Nanobody variants against a helical surface of an Opitutae zinc ribbon protein

The surface this nanobody covers is helical and rich in glutamate and aspartate, with a patch of leucine and isoleucine among the charges. It belongs to a C4-type zinc ribbon domain-containing protein from Opitutae.

Target sequence: MPDPQIQKLLILQDRDVSLQKIEQELARIPQERSSIDGKISSEQANVEAARSNLKSMELQRSELDSEVQAKEATIERFRKQQLEVKKNDEYRALTQQIEQAQSEIGTLEEQEIEVLLEIDSLTETFEADKGEIELRIKDLQRLLGVLADKESNLKASVEAAQSELSAARADIDEDSLGHYDRVRKLVKRAPYIARIESHKCGGCHLRVSNEVSRDAMNAGELHYCDQCARIVYA

Starting nanobody: QVQLQESGGGLVQAGGSLRLSCTTSGFTSSIHSISWFRQAPGEEREFVGRIHVSLGTTRYADSVKGRFTISRDNAKNTFYLQMNSLKTEDTAVYYCAALVIGSIKLYWGQGTQVTVSS

In silico complex, binder last:
């Protein structure tokens, strides 16, 4: 059974490690959020690419339709001119121009119908793809909500853990705190206080001297591992 | 919205004739052209012919030129496909389709079966 001084320091260490774990989890939240946001942005870009492709085809159809209508207007103008001309040569020239425009309209209509057939096919594909992407985005947004709840709980836990750490520190004399804090700076990670078992430091797992192993049985003063400088006790 | 309904299909012997009808309703004044397509089992839909509504001009696939004729009944909003000298290769479901001014899709009928027996 460790003496009361070591028992208080072991409680302090427990509170310190608990706070460190919570802080590490909280520090990971921004990266997790960024990863989910990136997936949402990627899915949104996929929908926009598909929408843009369909819109381009609709514009092409509209341009072909406008060309057909312009040629129809040209034919009507030529037919009106035919009613006014008196010379056979002029009448026949207008007939040839009308026939040429009618042939061009036939070609444009074929192209317009081909684009419309493709628009029908792409529209079915777009609506199916969009629906699936929207479902995936909805699930990713749900995960953002779960992550926000986790962050809120971790922030509350940080406050509680900080309060418990302060209470544990207040229960320890200033000299012992000074030694603990020094060891914490020297040792990269917990434990900062370790039991000696079979003449080995429980922190670095190296053998301590016979002197340290014997002296760690004594109450009233802190003893340190010869190898890693952790606080040791028996 | 434009609606189309084909009729006049059936069984006919090779060398015979049939006349299909495509009756249009809805916003029919917006129809730019009427096309006929056909689809045999296991094959892709094939263009047959087209009539430009305002100009009256027609165009046909090479496989039916001289045998098929598209016409219109102005009073009834009905378009006809007159099919003469029918061959067994003409066996298919025949569809009419409307190209509508400003629309982003073709409007299709339900189709009518034509079967040409030897």
């Amino acid at each position: 059974m460790p003496d009361p001084q070591i028992q208080k320091l072991l409680i302090l260490q427990d509170r310190d490690v608990s706070l460190q774990k919570i802080e590490q989890e909280l520090a990971r939240i921004p990266q997790e959020r960024s990863s989910i946001d990136g997936k949402i942005s990627s899915e949104q870009a996929n929908v926009e690419a598909a929408r843009s492709n369909l819109k381009s085809m609709e514009l092409q159809r509209s341009e072909l339709d406008s060309e057909v209508q312009a040629k129809e207007a040209t034919i009507e103008r030529f037919r009106k001119q035919q009613l006014e001309v008196k010379k056979n040569d002029e009448y026949r020239a207008l007939t040839q121009q009308i026939e040429q425009a009618q042939s061009e309209i036939g070609t444009l209509e074929e192209q317009e119908i081909e684009v419309l057939l493709e628009i029908d096919s792409l529209t079915e594909t777009f609506e199916a793809d969009k629906g699936e992407i929207e479902l995936r985005i909805k699930d990713l947004q749900r995960l953002l909500g779960v992550l926000a709840d986790k962050e809120s709980n971790l922030k509350a836990s940080v406050e509680a853990a900080q309060s418990e750490l302060s209470a544990a520190r207040a229960d320890i004399d200033e000299d012992s705190l000074g030694h603990y804090d020094r060891v914490r700076k020297l040792v990269k990670r917990a434990p900062y206080i370790a039991r000696i078992e079979s003449h080995k430091c429980g922190g670095c797992h190296l053998r301590v001297s016979n002197e340290v192993s014997r002296d760690a049985m004594n109450a009233g003063e802190l003893h340190y591992c010869d190898q890693c400088a952790r606080i040791v006790y028996a | 919205q434009v609606q189309l309904q084909e009729s006049g299909g059936g069984l006919v012997q090779a060398g015979g004739s049939l006349r299909l009808s495509c009756t249009t309703s809805g916003f029919t004044s917006s129809i730019h052209s009427i096309s006929w397509f056909r689809q045999a089992p296991g094959e892709e839909r094939e263009f047959v012919g087209r009539i430009h509504v305002s100009l009256g001009t027609t165009r046909y696939a090479d496989s039916v030129k001289g045998r098929f004729t598209i016409s219109r009944d102005n009073a009834k909003n009905t378009f006809y496909l007159q099919m003469n000298s029918l061959k067994t290769e003409d066996t298919a479901v025949y569809y009419c389709a409307a190209l509508v001014i400003g629309s982003i899709k073709l409007y299709w009928g339900q189709g009518t079966q034509v079967t040409v027996s030897s």

Structures and outcomes are computed rather than measured, with each effect drawn from a comparison of predicted interfaces. Numbering runs sequentially along each chain, without an antibody scheme. Each mutant is compared with the baseline, the best design up to that point.

1. What does L106K do in CDR3? The calculation strongly disfavors it. The binder's Leu106 rests against the target's Ile113, Leu116 and Leu117, whereas the lysine mutant cannot be placed reliably. A charge is probably costly to bury against that hydrophobic patch.

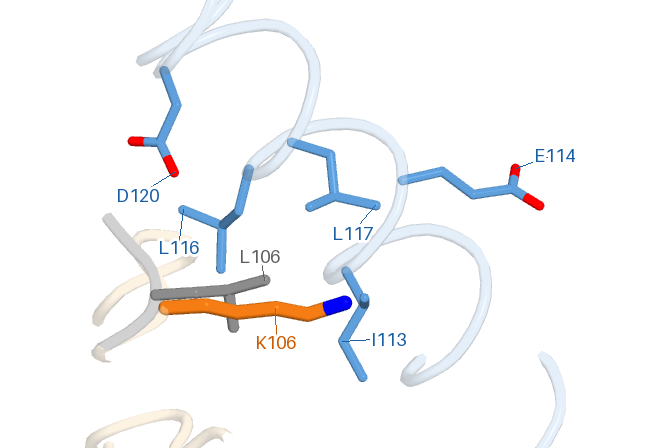
L106K laid onto the earlier pose, with the old side chain gray, the new one orange, and target residues including Ile113, Leu116 and Leu117 blue. Each close-up shows one of several predicted models, with close polar atoms joined by dashes; the text follows the consensus of the predictions, so the two can differ.

2. How does H52N+S54H fare in CDR2? It is favored by the calculation and becomes the baseline. The binder's His52 hydrogen-bonds to target Glu72 and lies against Glu109, while Asn52 hydrogen-bonds to both. Binder Ser54 only grazes Glu72, but His54 settles against it. Fuller engagement of these acids may explain the gain, though neither substitution can take the credit alone.

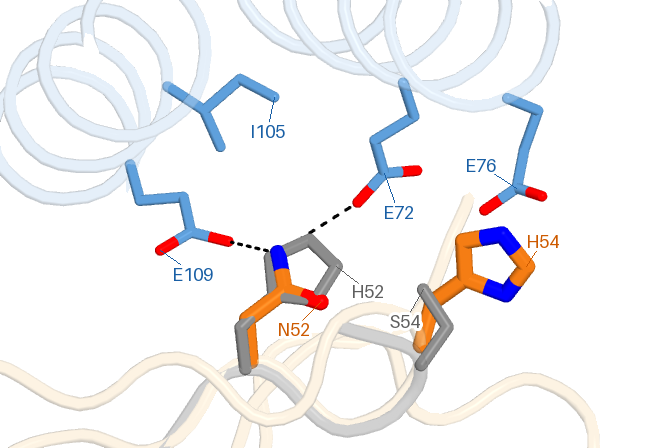
H52N+S54H with target Glu72, Glu76, Ile105 and Glu109.

3. What follows from N52H+L106A? This mutant is heavily disfavored, and no trustworthy pose emerges. It replaces both the asparagine that bonds to target Glu72 and Glu109 and the leucine on the hydrophobic patch. Since the starting binder accommodates His52, the small alanine is the likelier cause.

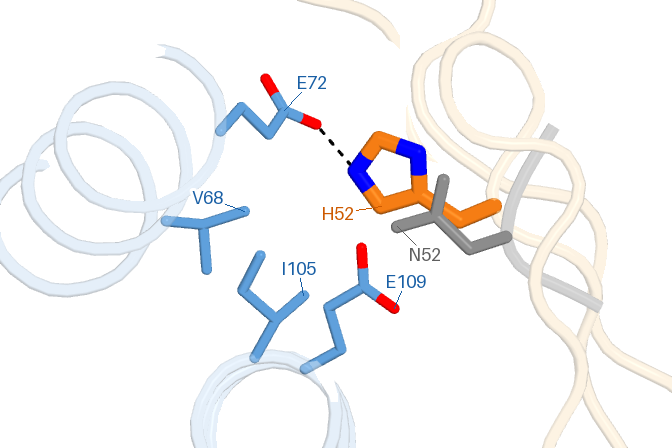
N52H with target Val68, Glu72, Ile105 and Glu109.

4. Where does L106Y stand? The calculation disfavors it by a wide margin. The leucine fits against target Ile113, Leu116 and Leu117, but with tyrosine the binder's placement is uncertain. The patch may select for shape as well as hydrophobicity, leaving a broad ring with a polar tip ill suited.

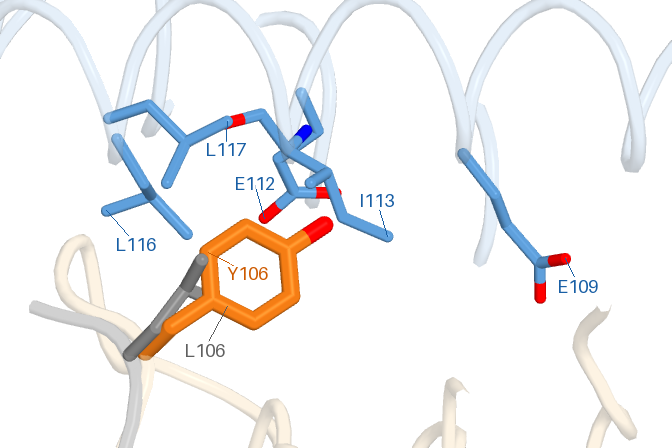
L106Y laid onto the earlier pose, near target Ile113, Leu116 and Leu117.

5. What happens with L55R+R59H in CDR2? The pair is strongly disfavored. In the baseline, binder Leu55 touches target Ile75, while binder Arg59 hydrogen-bonds to the backbone of target Gly106 and forms a salt bridge with Glu110. The mutant has no dependable pose to inspect. A charge beside Ile75, the shorter and mostly neutral histidine, or both could be responsible.

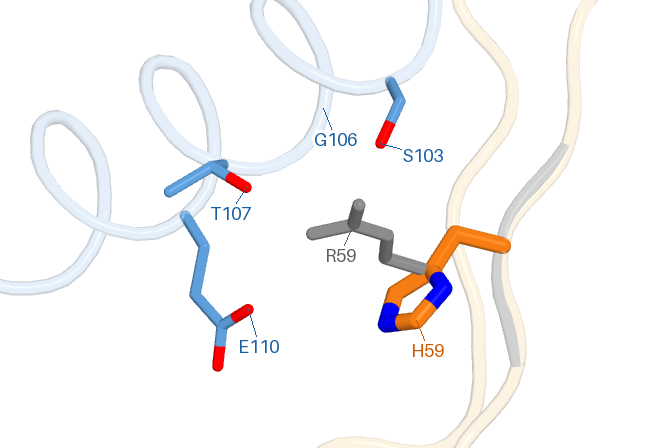
R59H laid onto the earlier pose, near target Ser103, Gly106, Thr107 and Glu110.

6. What is the effect of I101R in CDR3? The calculation favors it, and it is carried forward. The binder's Ile101 hardly reaches target Asp65 and Gln69, whereas Arg101 lies along Gln69 and forms salt bridges with Asp65 and Glu72. A long, positive side chain appears to suit this acidic stretch, even though binder His32 loses its hold on target Val68 and Glu109.

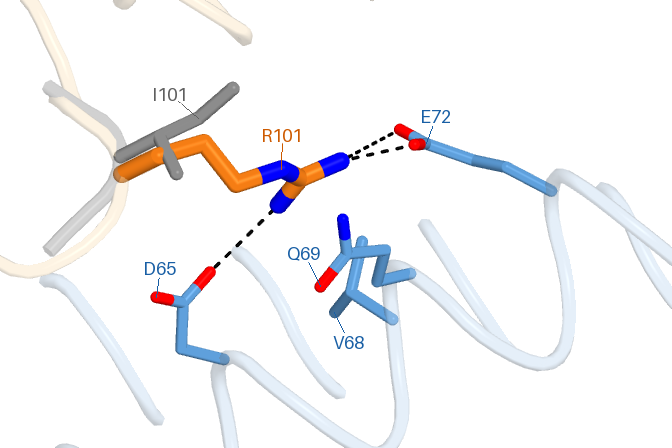
I101R with target Asp65, Val68, Gln69 and Glu72.

7. How does H32S+N52K compare? It is sharply disfavored. In CDR1, Ser32 hydrogen-bonds to target Glu109, which His32 only brushes, and Lys52 turns the asparagine's hydrogen bonds with Glu72 and Glu109 into salt bridges. However, binder Arg50 loses Glu109 and the target's Gly106 backbone, and binder Arg101, despite new salt bridges, comes close to target Arg61. Positive groups may be crowding around the same acids.

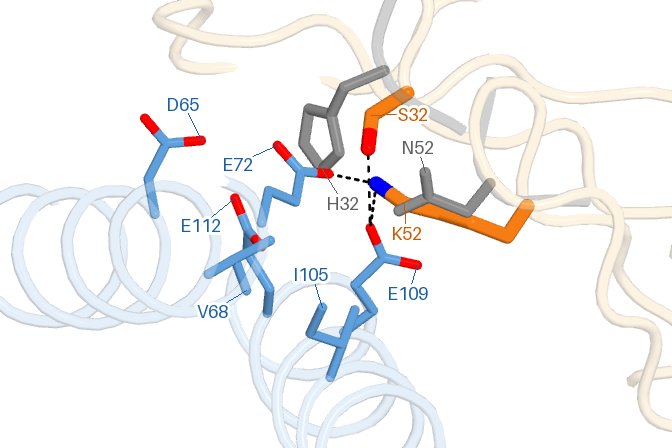
H32S+N52K with target Asp65, Glu72, Glu109 and Glu112.

8. What about I104N in CDR3? The calculation is essentially indifferent, so the baseline stands. Both side chains lie against target Glu58, and asparagine adds a hydrogen bond to target Arg61. Losses elsewhere, including the bond from binder Asn52 to target Glu72, may offset that addition.

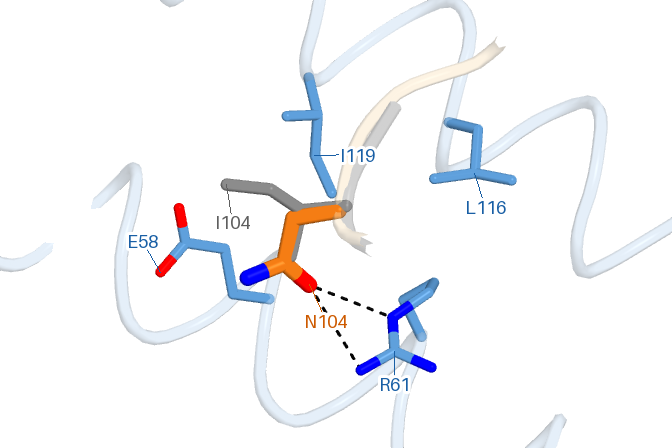
I104N with target Glu58, Arg61, Leu116 and Ile119.

9. What comes of H32K+L106I? The calculation strongly disfavors this mutant. Binder Lys32 replaces the histidine's faint contacts with salt bridges to target Asp65 and Glu112, and binder Ile106 meets target Leu116 and Leu117 as leucine does. Other contacts come and go, and the overall pattern does not explain so large a drop or identify the substitution behind it.

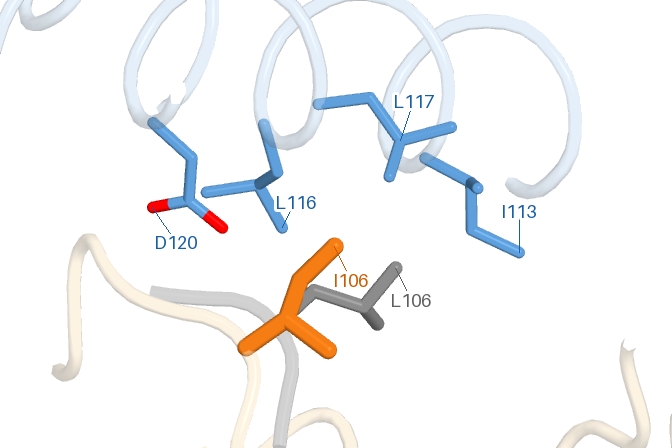
L106I with target Ile113, Leu116, Leu117 and Asp120.

10. How does CDR3 respond to V100D+G102N+L106V? The combination is heavily disfavored and yields no reliable pose. In the baseline, the backbones of binder Val100 and Gly102 hydrogen-bond to target Arg61 and Asp65, respectively, and binder Leu106 covers target Leu116 and Leu117. An added acid near an acidic surface and a shorter hydrophobic side chain are plausible costs, but they cannot be separated here.

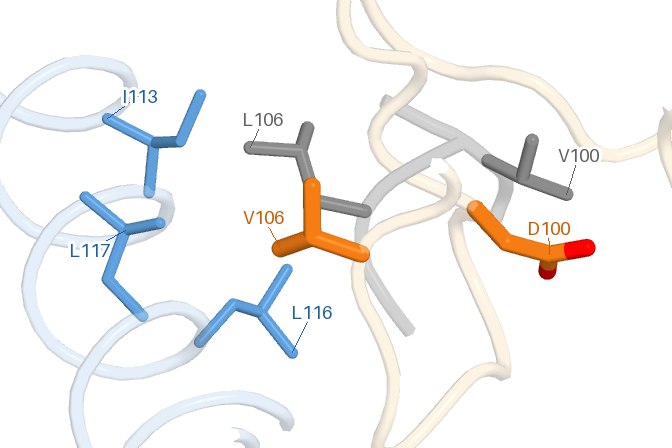
V100D+L106V with target Ile113, Leu116 and Leu117.

11. What does H54D+L55W bring? It is neither favored nor disfavored, and is not kept. Binder His54 rests on target Glu72, where Asp54 brings a like charge. Binder Trp55 retains the leucine's contacts with target Glu72 and Ile75 and extends to Gln102 and Ile105. Wider packing and charge repulsion may roughly cancel.

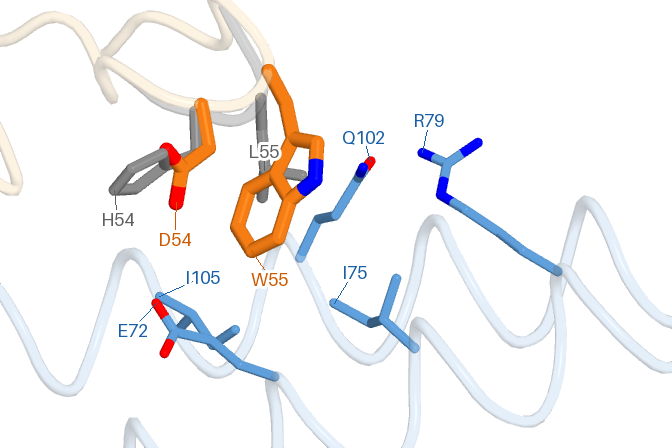
H54D+L55W, with the old binder laid onto the new pose, near target Glu72, Ile75, Gln102 and Ile105.

12. Where does N52S land? It is disfavored by a large margin. The binder's Asn52 hydrogen-bonds to target Glu72 and Glu109, while serine scarcely reaches Glu109. Binder His54 and Leu55 also lose their packing against Glu72. Serine is probably too short to link the two acids.

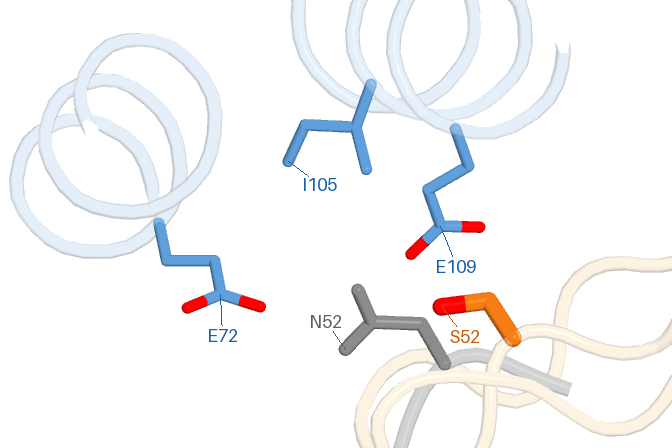
N52S with target Glu72, Ile105 and Glu109.

13. What results from R50Y+V100L+S103G? The calculation strongly disfavors it and leaves the pose unresolved. Baseline Arg50 pairs with target Glu109 and hydrogen-bonds to the Gly106 backbone, while binder Val100 and Ser103 bond to target Arg61 through their backbones. Tyrosine cannot supply the salt bridge and glycine may loosen CDR3, although none of the three substitutions is tested alone.

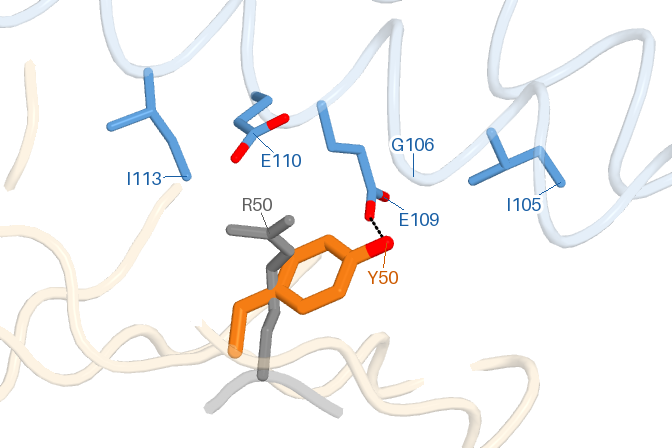
R50Y with target Gly106, Glu109, Glu110 and Ile113.

14. How does H32V+N52H+I104N fare? It is favored by the calculation, and all three substitutions enter the baseline. Binder Val32, like the histidine before it, only skims the target. His52 preserves the hydrogen bonds to target Glu72 and Glu109 and adds packing against Glu72, while Asn104 keeps contact with target Glu58 and bonds to Arg61. I104N is neutral alone, so the gain presumably involves the other substitutions or their combination with it.

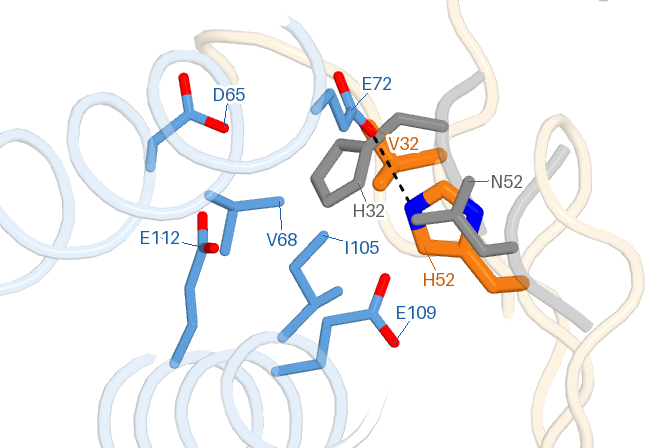
H32V+N52H with target Val68, Glu72, Ile105 and Glu109.

15. What is the outcome of S33N+R101T+S103D? The calculation disfavors it. Binder Asn33 turns a slight contact with target Glu109 into a hydrogen bond, and binder Asp103 retains the backbone bond to target Arg61. Thr101, however, gives up the arginine's salt bridges to target Asp65 and Glu72. That loss is a likely contributor, given the benefit of I101R alone.

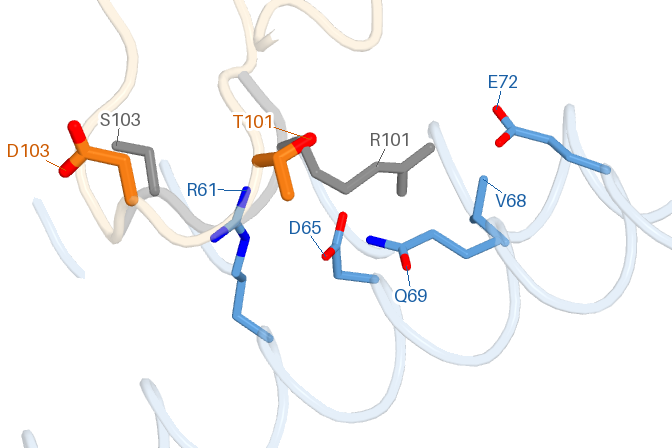
R101T+S103D with target Arg61, Asp65, Gln69 and Glu72.

16. What happens with G102K in CDR3? The mutant comes out about level with the baseline and is not adopted. Glycine and lysine make the same backbone hydrogen bond to target Asp65. The lysine gains no salt bridge, which may be why its charge adds nothing.

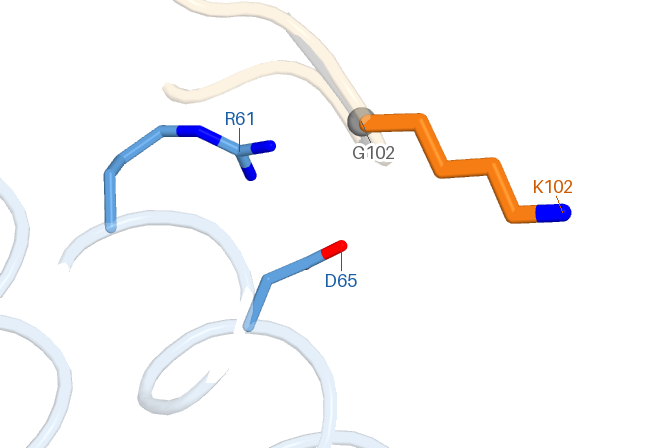
G102K with target Arg61 and Asp65.

17. How does N104F compare? The calculation shows no clear preference, so asparagine stays. Binder Phe104 still lies against target Glu58 and exchanges the hydrogen bond with target Arg61 for packing against it. The two kinds of contact seem to serve about equally here.

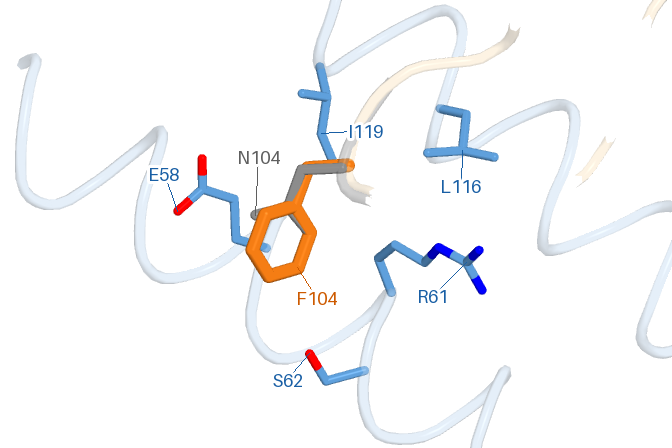
N104F with target Glu58, Arg61, Ser62, Leu116 and Ile119.

The best design overall is mutant 14, which differs from the start by H32V+S54H+I101R+I104N, position 52 having returned to histidine. The calculation strongly favors it over the starting nanobody, and its interface is predicted with moderate confidence.

Final sequence: QVQLQESGGGLVQAGGSLRLSCTTSGFTSSIVSISWFRQAPGEEREFVGRIHVHLGTTRYADSVKGRFTISRDNAKNTFYLQMNSLKTEDTAVYYCAALVRGSNKLYWGQGTQVTVSS

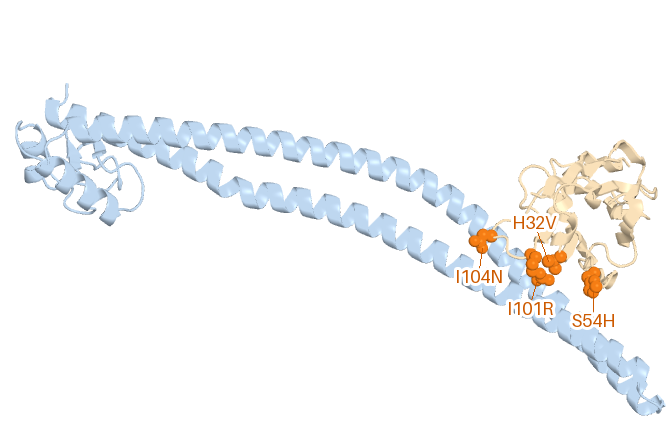
The final complex, with the target pale blue, the binder pale orange, and side chains that differ from the start as orange spheres.

What, then, does this target want from a binder? Over its acidic surface, the predictions favor well-placed positive charges and hydrogen-bond donors. The clearest cases are binder Arg101, spanning target Asp65 and Glu72, and histidine or asparagine at binder position 52, between target Glu72 and Glu109. The binder's Arg50 near target Glu109, Arg59 at Glu110 and Leu55 on Ile75 also look worth keeping, although they are only ever changed alongside other residues.

On the hydrophobic patch of target Ile113, Leu116 and Leu117, the predictions favor leucine at binder position 106, with binder Trp108 also resting on Leu117. Every mutant that replaces this leucine is strongly disfavored, though only lysine and tyrosine are tested alone. There is more freedom at binder position 102, which bonds through its backbone, and at 104, which accepts isoleucine, asparagine or phenylalanine.

The predictions argue against a charged or aromatic side chain at binder position 106, one as short as serine at 52, and the loss of arginine at 101. They also give no support to adding positive charge indiscriminately: the mutants with lysine at 32 or 52 gain salt bridges and are still strongly disfavored.